The target was a bacterial plasmid stabilization protein.

Target sequence: MPKIKKIHYTPDFKKSYERLPKNTRKIVDRKDALFRENPFHPSLNTHKLKGPLKDLWSFYITISYRILFEFLNRNEVIFYDVGTHDIYK

Starting minibinder: GITEEEFVGYFTIPELEKQVKEYIKAISEMLRENGMLTEYNTDLFNSAGAGSTKAIKELEKFAKKLESYSGEMAHNLRMLLILAKTLKEKKAAQ

Predicted starting complex, target first:
């Protein structure tokens, strides 16, 4: 099973992360660790996006918040943003 | 770009078996929370995970029916299908 060895955080991701409520940031930290161990853990609901964003992926932090990311290879990803459905714009 | 099917293709047989169990557990829990878990669908998930062609086909129909109810449940069922099919294919190639 490929584990995620490297996550690149964009400036937009870092800015959005810092704006999250404190409790939500704690959940992001937990889900980041789970994602590194198993990016397809069922609780993440990791899925490839359709349409204009078809090369991008998402997984859930909570029912309201998700992370937008891309695979560079099987062990390495870029996190573009975290937030609500509005991050898909 | 990489697809779900392509990523799952990197898994070994033991890893696929573990993932199948994790997905069956997660799906069963979601169904239980919604009052939808039955012995029939539990047996279906286990049979599909074990590589039954008939169970895999029935699971495809079930996943399609669930799309209108819950996209999250339907997605996890489709991931179980990908895992089960890949596991079956790799075992057949041994």
């Amino acid at each position: 099973m490929p584990k995620i060895k490297k996550i690149h955080y964009t400036p937009d991701f870092k800015k959005s992360y810092e704006r999250l409520p404190k409790n939500t940031r704690k959940i992001v930290d937990r889900k980041d660790a789970l994602f590194r161990e198993n990016p397809f853990h069922p609780s993440l609901n990791t899925h490839k996006l359709k349409g204009p964003l078809k090369d991008l992926w998402s997984f859930y932090i909570t029912i309201s918040y998700r992370i937008l990311f891309e695979f560079l290879n099987r062990n390495e990803v870029i996190f573009y943003d975290v937030g609500t459905h509005d991050i898909y714009k | 770009g990489i697809t779900e099917e392509e990523f799952v293709g990197y898994f070994t047989i033991p890893e696929l078996e573990k993932q199948v169990k994790e997905y069956i557990k997660a799906i069963s829990e979601m169904l239980r929370e919604n009052g939808m878990l039955t012995e029939y669908n539990t047996d279906l998930f286990n049979s599909a995970g074990a590589g039954s062609t008939k169970a895999i086909k029935e699971l495809e129909k079930f996943a399609k029916k669930l799309e209108s109810y819950s996209g999250e449940m339907a997605h996890n069922l489709r991931m179980l299908l990908i895992l089960a099919k890949t596991l079956k294919e790799k075992k057949a190639a041994q």

Every structure and every verdict on binding here was predicted, not measured.

## Design 1: Q19I

Q19I, in the binder's second helix, left the modelled interface essentially unchanged. Isoleucine still lay against target M1 but could not keep the glutamine's hydrogen bond to target N38, and binder Y10 slipped off target P2. These losses seemed affordable here, and the starting design remained the incumbent.

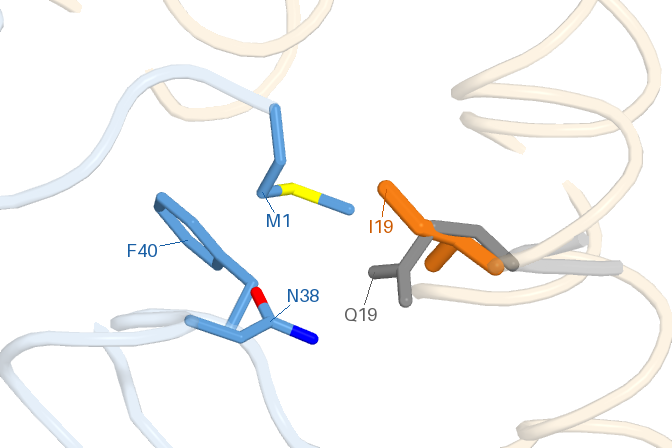
Q19I beside target M1, N38 and F40, with the old side chain gray, the new one orange and target residues blue. These views use one predicted model apiece and draw its polar contacts as dashes; the text follows the consensus of the predictions, so the two can differ.

## Design 2: F7I

With F7I in the first helix, the design was about as likely to bind, by the model. Phenylalanine had spanned target P2, P39, F40, F71 and R74, whereas isoleucine reached only F40 and F71, suggesting that those rings were the part that mattered. The mutation was not kept.

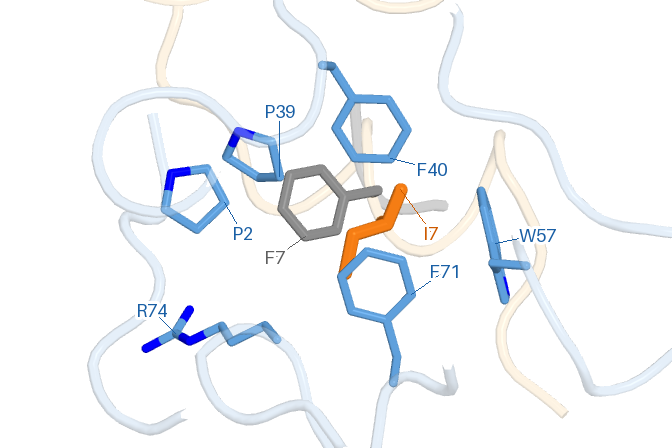
F7I among target P2, P39, F40, W57, F71 and R74.

## Design 3: Y23M

The modelled interface deteriorated sharply with Y23M, in the second helix. Tyrosine had hydrogen-bonded to the backbone of target F40 and rested on target P42. Methionine has neither hydroxyl nor ring, which may be why the binder could no longer be placed reliably.

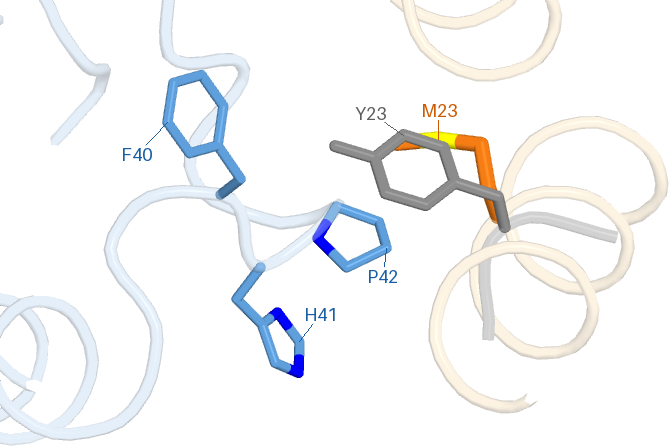
Y23M with target F40, H41 and P42.

## Design 4: E22W

One position earlier, E22W made the design less likely to bind, by the model. Glutamate had only grazed target H41 and P42. The indole may have been too bulky there, though the predicted arrangement was too uncertain to tell.

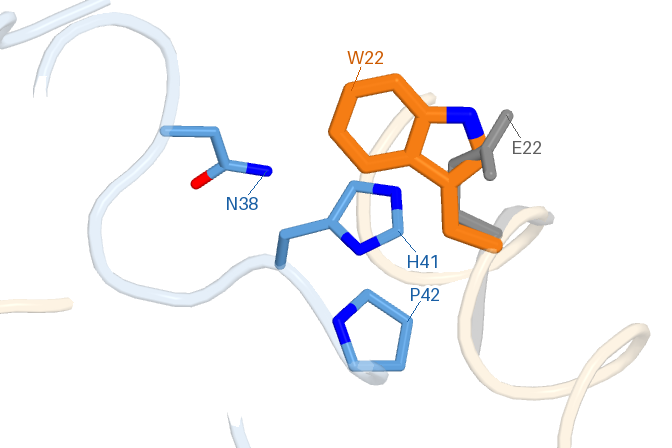
E22W near target N38, H41 and P42.

## Design 5: E22L

At the same position, E22L improved the modelled interface greatly. Leucine settled onto target P42, and a medium-sized aliphatic group presumably suited the nonpolar proline ring better than a carboxylate. Although binder Y10 and F11 let go of target P2 and M1, respectively, this design became the incumbent.

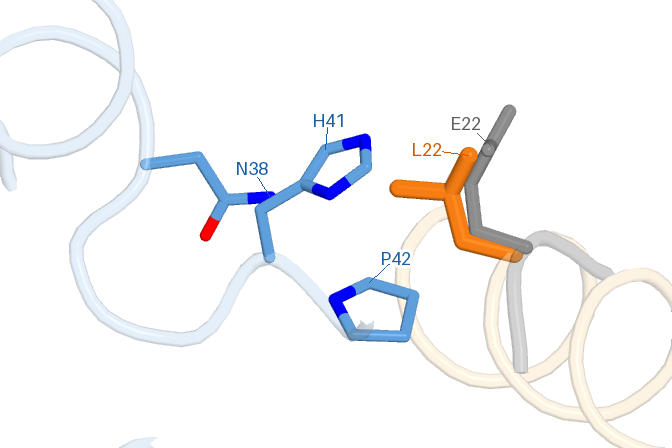
E22L near target N38, H41 and P42.

## Design 6: T3V

T3V, in the binder's N-terminal loop, caused the modelled interface to deteriorate. Both side chains merely brushed target K48 and W57, and although binder F7 lost touch with target P2, the contacts offered no clear explanation.

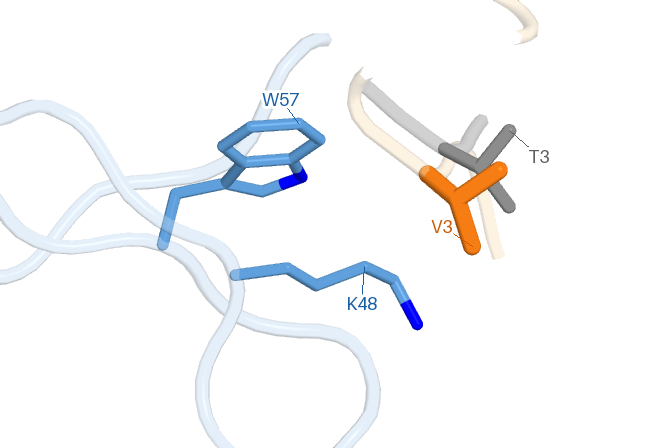
T3V beside target K48 and W57.

## Design 7: L22F

After L22F, the design was far less likely to bind, by the model. Leucine's fit against target P42 gave way to a complex with no dependable geometry. Taken with the tryptophan result, this suggested that the site accepted an aliphatic group but not a large aromatic one. L22 stayed.

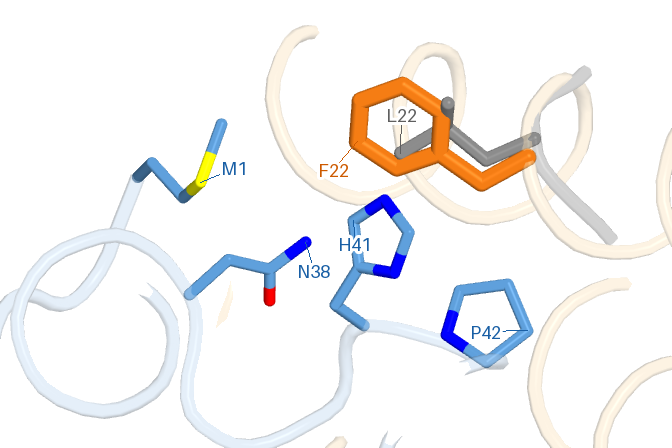
L22F with target M1, N38, H41 and P42.

## Design 8: Q19I

Q19I was tried again, now alongside L22, and the modelled interface deteriorated severely. The mutation traded the hydrogen bond to target N38 for packing against target M1. That bond had seemed dispensable beside E22, so its value may have depended on the neighbor a helical turn away. The contacts alone did not explain the difference.

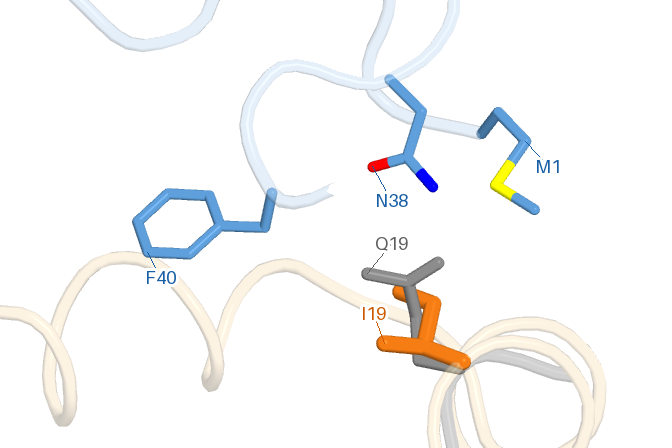
Q19I beside target M1, N38 and F40.

## Design 9: F7M

Back in the first helix, F7M improved the modelled interface. Methionine gave up target P2 and P39 but held F40, F71 and R74, while binder Y10 and F11 regained target P2 and M1. Its flexible chain reached R74, which isoleucine had missed, and perhaps accommodated its neighbors better than a rigid ring. M7 joined L22 in the incumbent.

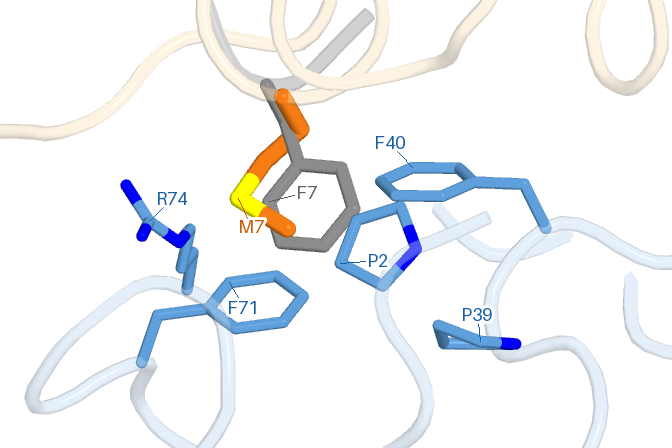
F7M among target P2, P39, F40, F71 and R74.

## Design 10: E4K and N76H

Pairing E4K in the first helix with N76H in the fifth made binding less likely, by the model. Lysine stayed against target W57 but lost the glutamate's hydrogen bond to the backbone of target K48. Histidine lay on target P42 and bonded to its backbone, where asparagine had hardly made contact. The lost bond was a plausible cause, but neither mutation was tested alone.

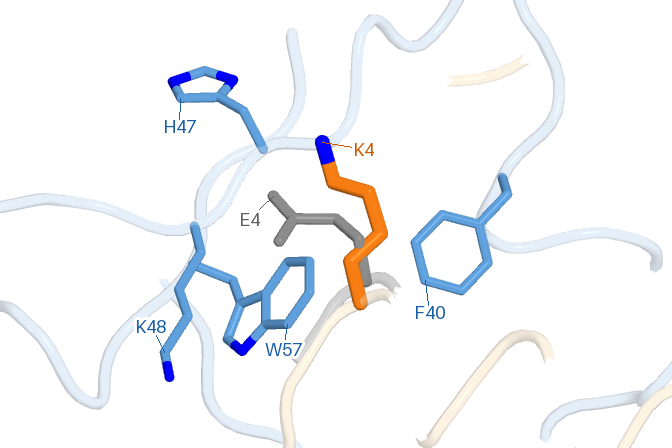
E4K with target F40, H47, K48 and W57.

## Design 11: E4Q

With E4Q by itself, the modelled interface deteriorated. Like lysine, glutamine kept target W57 and lost the bond to the backbone of target K48. Since glutamine is nearly the same size as glutamate, the carboxylate, a stronger hydrogen-bond acceptor, was probably what counted.

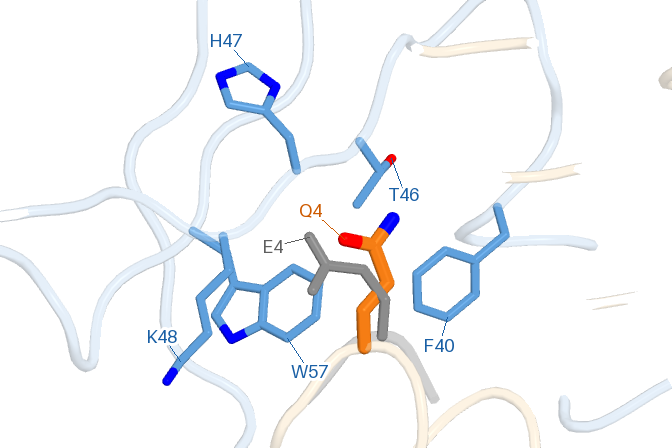
E4Q with target F40, T46, H47, K48 and W57.

## Design 12: G1A, I2T, F11I and E72R

The loop mutations G1A, I2T and F11I came with E72R in the fifth helix, and the design was much less likely to bind, by the model. Alanine lost glycine's faint contact with target K48 and D55. Threonine gained a backbone hydrogen bond to target K48 but abandoned target F71 and N73, while I11 kept almost none of phenylalanine's packing on target M1 and P2. Binder E15 also lost its bond to the backbone of target M1.

Arginine bonded to target N45, which glutamate had scarcely reached. The lost packing may have outweighed the new polar contacts, but no single mutation could be blamed.

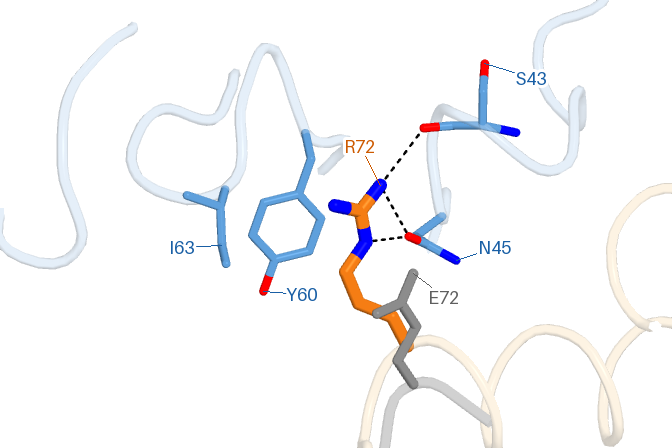
E72R near target S43, N45, Y60 and I63.

## Design 13: Y10F

Y10F, in the first helix, made no appreciable difference to the modelled interface. The ring left target P2 but stayed on target R74, so the hydroxyl apparently contributed little. The incumbent kept its tyrosine.

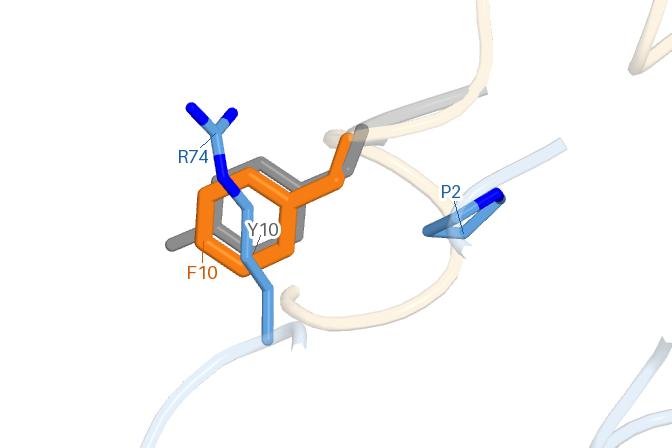
Y10F beside target P2 and R74.

## Design 14: G1V

At the binder's N-terminus, G1V made the modelled interface deteriorate badly. Glycine had sat at the edge of target K48 and D55, and with valine no trustworthy placement emerged. A branched hydrophobe may have been a poor match for that charged pair.

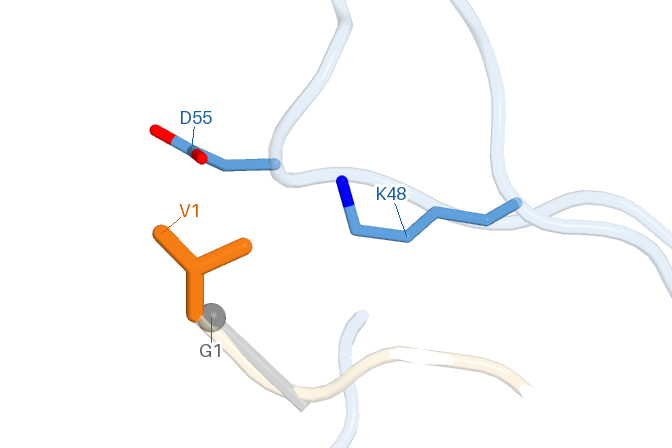
G1V beside target K48 and D55.

## Design 15: I2Y and Q19N

Together, I2Y in the N-terminal loop and Q19N in the second helix made the design more likely to bind, by the model. Tyrosine preserved the packing on target F71 and N73 that threonine had lost, and its backbone bonded to target K48. The shorter amide of N19 still bonded to target N38, and binder M7 picked up target W57. Their contributions could not be separated, and both mutations passed into the incumbent.

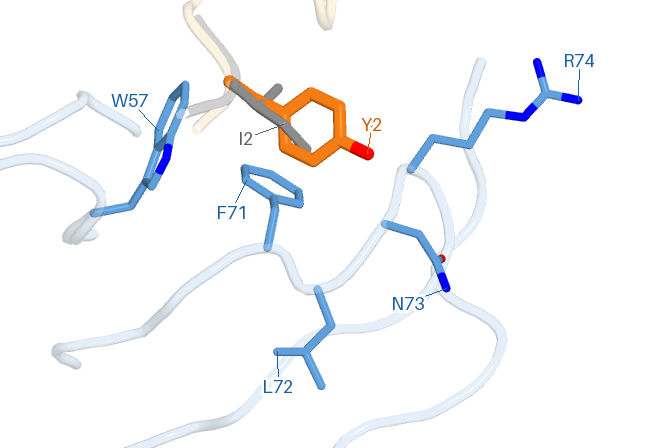
I2Y among target W57, F71, L72, N73 and R74.

## Design 16: G1S, S47A, N76Q and L83F

G1S at the terminus, S47A in the third helix, and N76Q and L83F in the fifth jointly improved the modelled interface. Serine turned glycine's glancing contact into hydrogen bonds with target K48 and D55. Glutamine, a methylene longer than asparagine, rested on target P42 and bonded to its backbone. F83 reached target F40, where leucine had made no lasting contact, while position 47 engaged the target steadily in neither form. Any of these mutations might have helped, and all were kept.

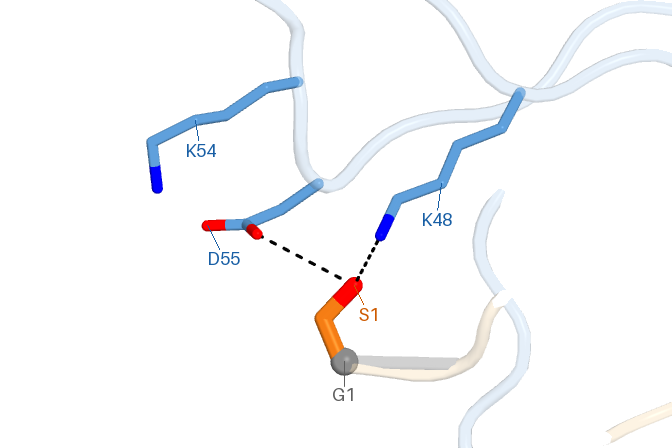
G1S beside target K48, K54 and D55.

## The final design

Design 16 was the best overall and far more likely to bind than the start, by the model. It carried G1S, I2Y, F7M, Q19N, E22L, S47A, N76Q and L83F.

Final sequence: SYTEEEMVGYFTIPELEKNVKLYIKAISEMLRENGMLTEYNTDLFNAAGAGSTKAIKELEKFAKKLESYSGEMAHQLRMLLIFAKTLKEKKAAQ

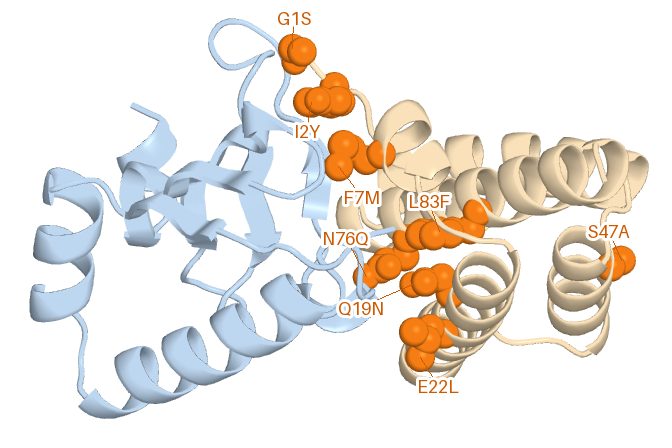
The final complex, with the target pale blue, the binder pale orange and side chains that differ from the start as orange spheres.

## What this target wanted

The predictions favored a binder built around target F40 and P42. The clearest preferences were tyrosine at binder position 23, supplying a ring and a bond to the target backbone, and leucine at 22, covering the proline. Single mutations also supported a flexible methionine at 7 against target F40, F71 and R74, glutamate at 4 for the backbone of target K48, and, for unclear reasons, threonine over valine at 3.

With L22 present, the predictions favored an amide at binder position 19 that could bond to target N38. Support for a small polar residue at 1, aromatics at 2, 11 and 83, and glutamine at 76 came only from combined mutations and was less certain. The choices to avoid, by the model, were large aromatics at 22, valine at 1, isoleucine at 19 alongside L22, and giving up either the tyrosine at 23 or the carboxylate at 4.